# Designing a minibinder against a Coccidioides glutathione S-transferase

Our target is the C-terminal domain of a probable glutathione S-transferase from Coccidioides immitis. The site is a mostly helical surface, with nonpolar, polar and charged side chains.

Target sequence: NPVARAHVRTICNIIACDVQPVTNLKIQKKVKALDGDPTVWSRDLATQGFGAVEKLLELSAGRFCVGDEITLADVCLVPAVWAAERVGMDLARFPITKRVFEEMLKEEAVQKAHWQKQEDTPE

Starting 76-residue minibinder: MTEEEKEDFKELLEKMINAIDYSSEEYSDEEIKKKLRKLFKKALKKIKNPEEMLYTMIKLLYVIYRVSKGEYPKLR

Co-folded model of the target and the binder:
């Protein structure tokens, strides 16, 4: 379905282009060098990006980001939410995003991929 | 996921890897991109079923987030 694929690609592009690059290490170092707080910076920009995602989900979401089947949009959403929560973004502000994220957490594959279970587990 | 979605994912990965435009003190951008492409190619070849595909996709995307924040897991 071309319309559904367009929704999927738009959601992924917001996450990949509007959230990830503006919170990267280079930008964080610049914020700190200007006596700013890199965590607050990252939190604010993640919040803005998820504001845009939430509005798109108002149009597209069913059980998942686009309709009732898992798509690439859901795959992009999960790690982005994990990264945003690590900097203190309040997911409760985005109820559709939160609902879809929680639905994805029911998948065993997602649980196995959880960031706390990966290689940054303390020794 | 369909073959079309697999190709969309590969395109997304390449876009996110190419957006790495700041190196840490340990690695240049070129070195990081090369290591990530090699790692991702190997991981994608090992996928045998839809559950491994979902797991692998989420894991690889999160690696990019970690790298972009200066968290460089062992890239081998």
């Amino acid at each position: 379905n071309p319309v559904a694929r367009a929704h999927v690609r738009t959601i992924c592009n917001i996450i990949a282009c509007d959230v990830q690059p503006v919170t990267n290490l280079k930008i964080q170092k610049k914020v700190k060098a200007l006596d700013g707080d890199p965590t607050v910076w990252s939190r604010d920009l993640a919040t803005q990006g998820f504001g845009a995602v939430e509005k798109l989900l108002e149009l597209s979401a069913g059980r998942f980001c686009v309709g009732d089947e898992i798509t690439l949009a859901d795959v992009c959403l999960v790690p982005a939410v994990w990264a945003a929560e690590r900097v203190g973004m309040d997911l409760a502000r985005f109820p559709i995003t939160k609902r879809v994220f929680e639905e994805m957490l029911k998948e065993e594959a997602v649980q196995k991929a959880h960031w706390q279970k990966q290689e940054d587990t303390p020794e | 996921m369909t073959e079309e979605e697999k190709e969309d994912f590969k395109e997304l990965l390449e876009k996110m890897i190419n957006a790495i435009d700041y190196s840490s003190e340990e690695y240049s951008d070129e070195e990081i991109k090369k290591k990530l492409r090699k790692l991702f190619k190997k991981a994608l070849k090992k996928i045998k079923n839809p559950e491994e595909m979902l797991y692998t996709m989420i894991k690889l995307l999160y690696v990019i987030y970690r790298v972009s924040k200066g968290e460089y897991p062992k890239l081998r």

Every structure and binding effect here is computed, not measured. Each round mutates the parent, meaning the best binder so far. Residues belong to the binder unless we call them the target's.

Round 1. We begin with Glu11Tyr and Asp21Phe. Glu11, in helix 1, forms a salt bridge with target Arg9, while loop residue Asp21 grazes target Asn24 and Lys26. Evaluated together, the mutations are predicted to neither help nor hurt binding. Phe21 rests against target Asn24, Lys26 and Ile27, but the salt bridge goes, so gain and loss may cancel.

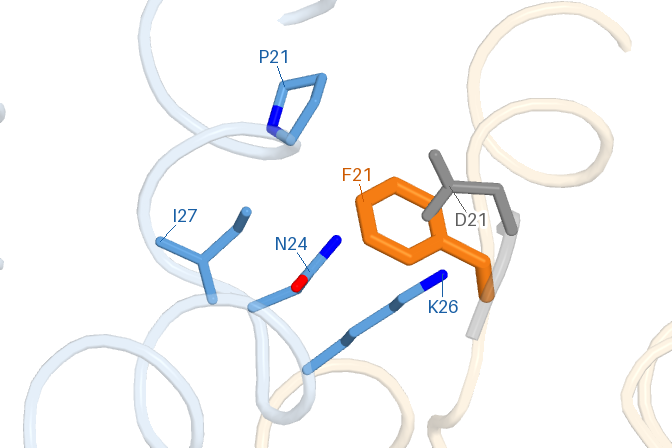
Asp21Phe, with the old side chain gray, the new one orange, and target Asn24, Lys26 and Ile27 blue. These views use one predicted model apiece and draw its polar contacts as dashes; the discussion ignores those that don't recur across predictions.

Round 2. Next come Leu12Met and Tyr62Trp. Leu12 touches target Cys12, Leu72 and Cys76; Tyr62, in helix 3, lies against target Pro79 and Trp82 and hydrogen-bonds to target Arg86. Bearing both substitutions, the binder has unchanged predicted strength. Met12 trades target Leu72 for Ala16, and Trp62 spreads onto target Ala83, Arg86 and Trp115, perhaps just repaying the lost hydrogen bond.

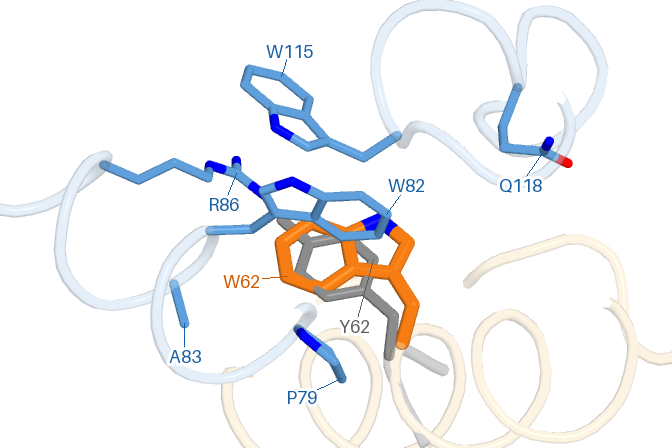
Tyr62Trp beside target Pro79, Trp82, Arg86 and Trp115.

Round 3. Now we try Glu5Tyr, Asp8Met and Tyr55Trp. Glu5 brushes target Thr71 and Leu72, Asp8 pairs with target Arg5 and Arg9, and Tyr55 covers target Ala109, Lys112 and Ala113. Our model suggests that recognition is unaffected. All three replacements lie against the target, but that packing may only offset Asp8's lost salt bridges.

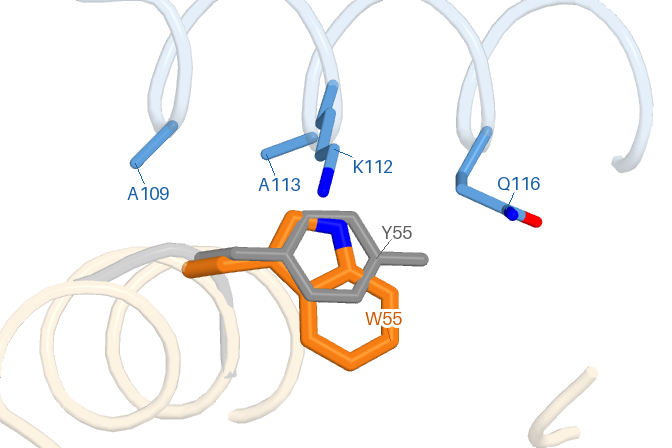
Tyr55Trp with target Ala109, Lys112, Ala113 and Gln116.

Round 4. Leu61Val and Lys69His both alter helix 3. Leu61 contacts target Val75, Cys76 and Pro79, and Lys69 hydrogen-bonds to the backbone of target Thr23. Here's the takeaway: predicted binding holds steady. The shorter valine keeps only target Pro79, while histidine retains the backbone bond and adds contact with target Thr23 and Asn24, possibly compensating.

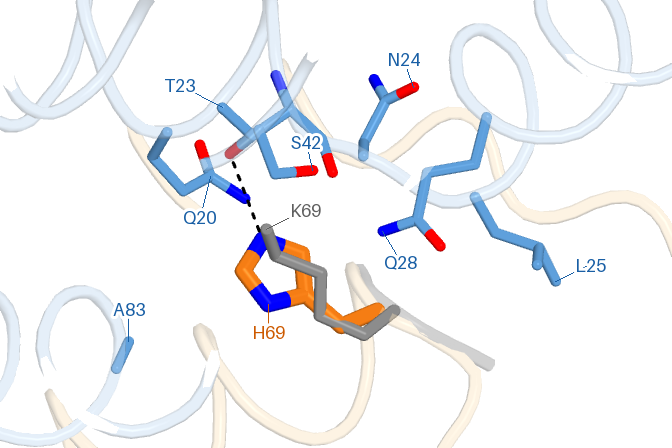
Lys69His near target Thr23, Asn24 and Gln28.

Round 5. Consider Phe9Val and Glu71Tyr. Phe9 sits against target Leu72, and loop residue Glu71 forms a salt bridge with target Arg86. On evaluation, the pair neither helps nor hurts computed binding. Valine still reaches target Leu72, and tyrosine hydrogen-bonds to target Glu123, plausibly replacing one polar contact with another.

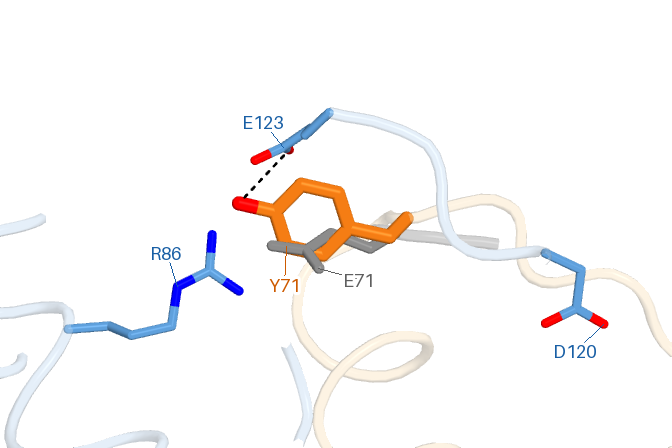
Glu71Tyr with target Arg86, Asp120 and Glu123.

Round 6. We turn to Glu11Gln and Tyr22Ala. Glu11 pairs with target Arg9, and loop residue Tyr22 leans on target Leu25. With these substitutions, the binder is expected to bind about as strongly as before. Both contacts fade, suggesting they are dispensable, though Asp21's new backbone hydrogen bond to target Lys26 may cushion the loss.

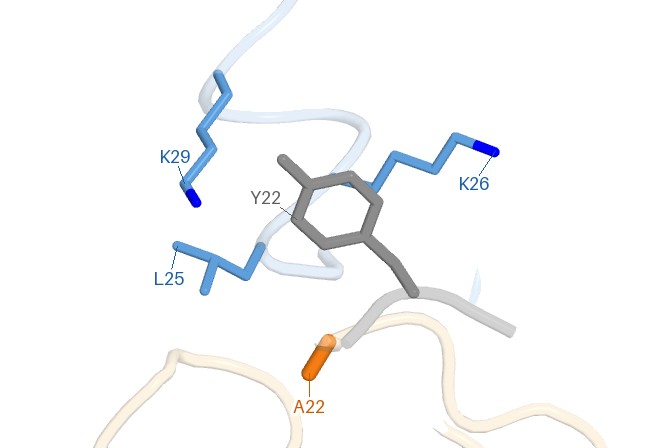
Tyr22Ala beside target Leu25, Lys26 and Lys29.

Round 7. Here we have Lys15Tyr, Met57Trp and Ile58Met. Lys15 lies near the similarly charged target Arg9, Met57 touches target Val75, and Ile58 nestles among target Val75, Val78, Trp82, Val110 and Ala113. Our model suggests no real effect on recognition. Trp57 adds target Leu72, Met58 adds target Pro79, and the like-charge pairing disappears. However, the binder shifts and Leu12 loses contacts, which may erase any benefit.

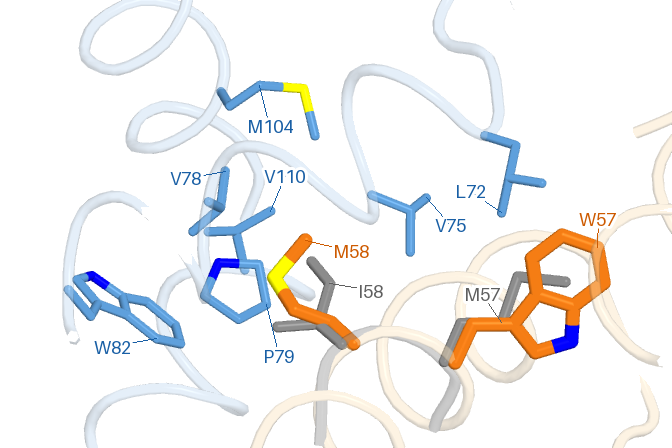
Ile58Met and Met57Trp among target Leu72, Val75, Pro79 and Trp82.

Round 8. Still working from the starting design, we make Ala19Gln and Lys59Arg. Ala19 skims target Gln20 and Pro21, and Lys59 skims target Ala113 and Gln118. The takeaway: predicted binding improves slightly, and this becomes the parent. Gln19 meets target Cys17, while Arg59 and the unchanged Arg66 form salt bridges with target Asp120. Arginine suits a carboxylate partner, but either mutation could be responsible.

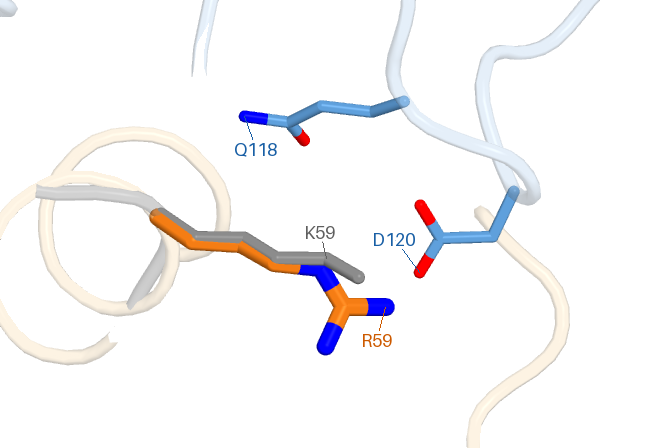
Lys59Arg with target Gln118 and Asp120.

Round 9. Next are Gln19Gly, Arg59Lys and Lys69Asn, whose parent residues contact target Cys17, Asp120 and Thr23, respectively. Evaluating the trio, we find it neither helps nor hurts predicted binding. Glycine makes little contact, but Lys59 pairs with target Glu119 and Asn69 hydrogen-bonds to target Gln28. Either positive residue at position 59 may therefore serve, provided it finds an acidic partner.

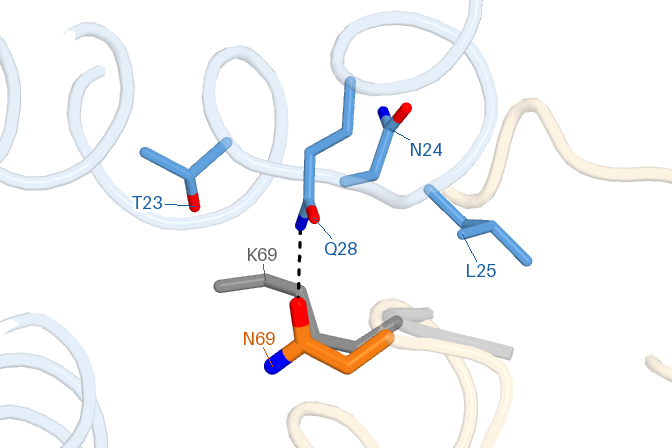
Lys69Asn near target Thr23 and Gln28.

Round 10. Now take Glu5Asp, Leu36Met and Tyr65Asp. Glu5 only brushes the target, Leu36 in helix 2 has no lasting contact, and Tyr65 covers target Gln20, Pro79, Ala80 and Ala83. Bearing these substitutions, the binder is predicted to bind more strongly, so all three carry forward. The contacts don't explain this: Asp65 gives up the ring's packing, and neither companion gains any. A negative charge near target Arg86 might help, although no salt bridge from Asp65 appears here.

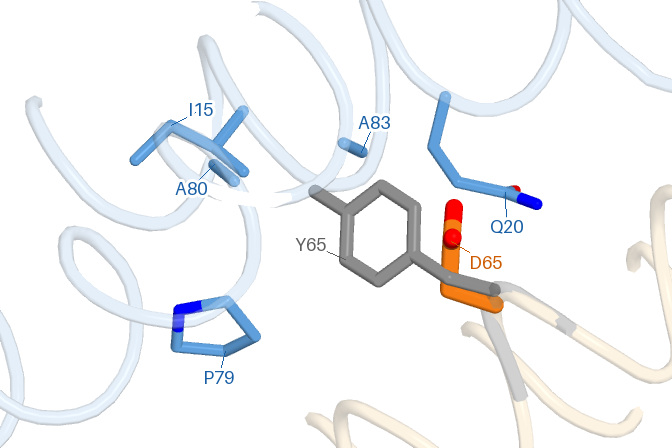
Tyr65Asp with target Gln20, Pro79, Ala80 and Ala83.

Round 11. Asp8Glu and Gln19Lys return us to helix 1. Asp8 bridges target Arg5 and Arg9, and Gln19 now hydrogen-bonds to the backbone of target Ala16. Our model suggests recognition stays about the same. Glu8 keeps target Arg9 and Lys19 meets target Cys17, but Glu4 and Glu11 lose their salt bridges, so this looks like reshuffling without net gain.

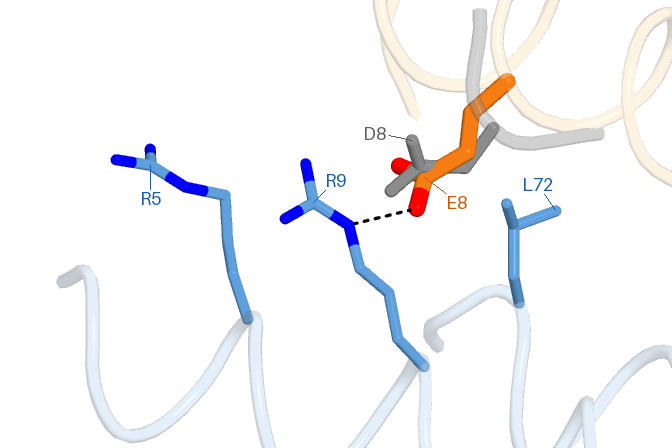
Asp8Glu beside target Arg5, Arg9 and Leu72.

Round 12. Asp8Glu comes again, this time with Lys69Gln. Asp8 pairs with the same target arginines, and Lys69 rests on target Thr23. Here's the takeaway: predicted binding improves, giving a new parent. Glu8 pairs with target Arg5, while Gln69 hydrogen-bonds to both the target's Thr23 backbone and its Gln28. Histidine and asparagine each bonded to only one of these residues, so glutamine's length and amide may matter, though it is never tested alone.

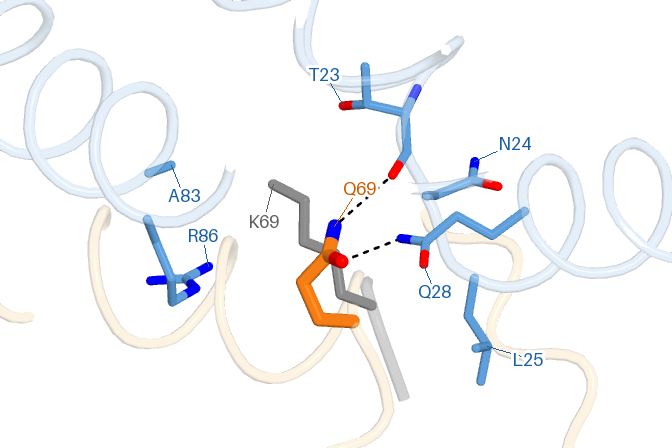
Lys69Gln with target Thr23, Asn24, Leu25 and Gln28.

Round 13. We try Tyr22Phe, Leu39Ala and Tyr62Gly. Tyr22 grazes target Leu25, Leu39 has no stable target contact, and Tyr62 lies against target Trp82 and Lys117. Evaluated together, they probably hurt predicted binding, and we keep the parent. None of the replacements holds a target contact. Losing the Tyr62 ring, or weakening the binder's own helices, could contribute, but we cannot separate these effects.

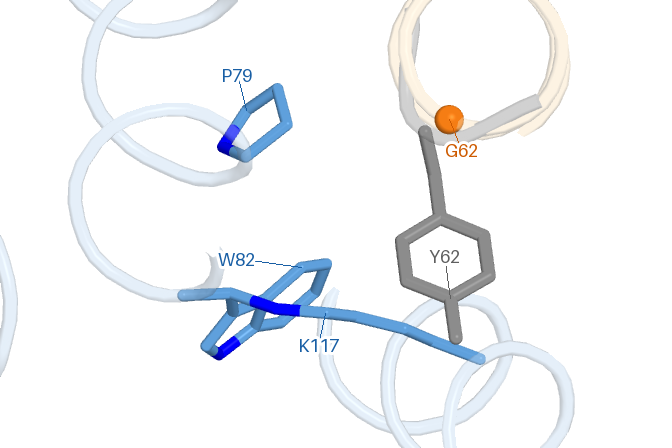
Tyr62Gly with target Pro79, Trp82 and Lys117.

Round 14. Tyr62Gly now comes with Leu13Ala and Tyr72Lys. Tyr62 starts with the same partners, Leu13 has no lasting target contact, and Tyr72 brushes target Asp120. Carrying these substitutions, the binder has unchanged predicted strength. Gly62 again holds no contact, and Lys72 only grazes target Pro122. So the ring can be spared in this setting, and the previous result may depend on its companion mutations.

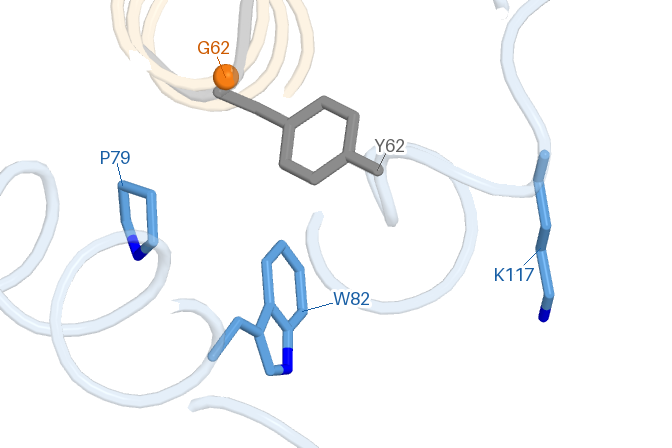
Tyr62Gly near target Pro79, Trp82 and Lys117.

Round 15. Ile20Asn and Asn49Thr change loop residues that make no persistent target contact. Our model suggests they do not affect recognition. Thr49 stays unengaged, while Asn20 hydrogen-bonds to target Gln20 and Asn24. Such bonds may merely replace those the same groups made with water.

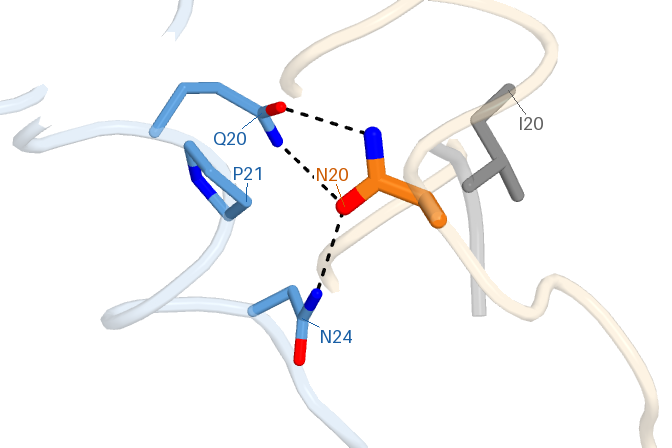
Ile20Asn beside target Gln20, Pro21 and Asn24.

Round 16. Next come Met57Gln and Pro73Phe. Met57 sits against target Val75, and loop residue Pro73 has no regular target partner. The takeaway: predicted binding deteriorates, so the parent stays. Gln57 scarcely reaches target Val75, and Phe73 only skims target Gln118 and Asp120. A polar amide probably suits the valine poorly, although replacing a rigid proline may also cost something.

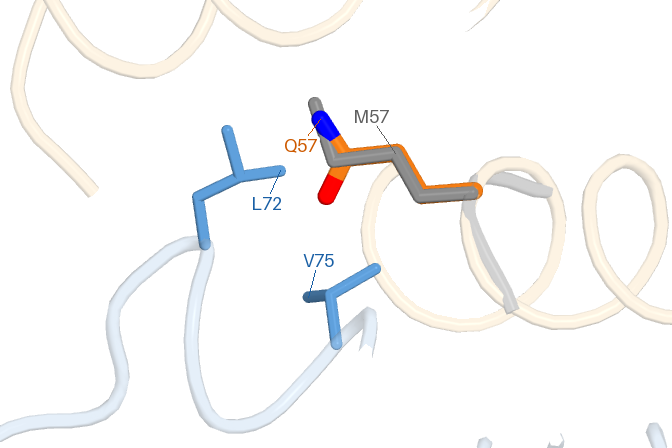
Met57Gln with target Leu72 and Val75.

Round 17. We combine Tyr55Trp and Met57Trp. Tyr55 covers target Ala109, Lys112, Ala113 and Gln116, and Met57 touches target Val75. On evaluation, the pair neither helps nor hurts modelled binding. Trp55 keeps the same partners, and Trp57 gains target Leu72 as Met1 loses it, so extra bulk may simply redistribute the packing.

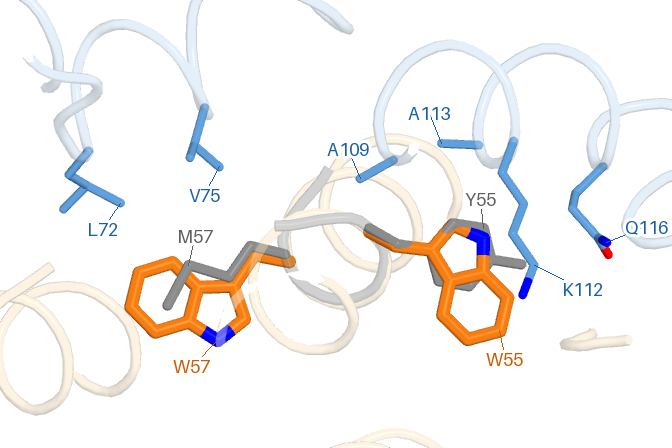
Tyr55Trp and Met57Trp with target Leu72, Val75, Lys112 and Gln116.

The best design is therefore the one from round 12, predicted to bind far better than the start. It carries Glu5Asp, Asp8Glu, Ala19Gln, Leu36Met, Lys59Arg, Tyr65Asp and Lys69Gln.

Final sequence: MTEEDKEEFKELLEKMINQIDYSSEEYSDEEIKKKMRKLFKKALKKIKNPEEMLYTMIRLLYVIDRVSQGEYPKLR

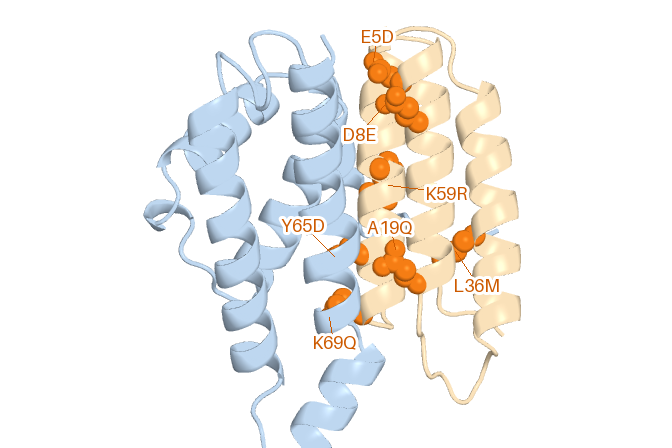
The final complex, with the target pale blue, the binder pale orange, and side chains that differ from the start as orange spheres.

So what does this target want? The predictions favor a nonpolar face on helix 3, where Leu54, Met57, Ile58 and Leu61 cover the patch around target Val75, Pro79, Trp82 and Val110, with an aromatic ring at position 55 alongside. Helix 1 supports it with nonpolar contact to target Leu72 and acidic residues at positions 4 and 8 facing target Arg5.

Around that core, the predictions favor matched polar partners: a positive residue at position 59 near target Asp120, glutamine at 69 spanning target Thr23 and Gln28, and aspartate at 65, which pairs with target Arg86 in the final model. Each arrived with other mutations, so individual credit remains an inference.

The predictions argue against combining a polar residue at 57 with loss of Pro73 and, less firmly, against making Tyr22Phe, Leu39Ala and Tyr62Gly together. They also give little reason to add larger aromatic rings, which repeatedly make new contacts without improving predicted binding.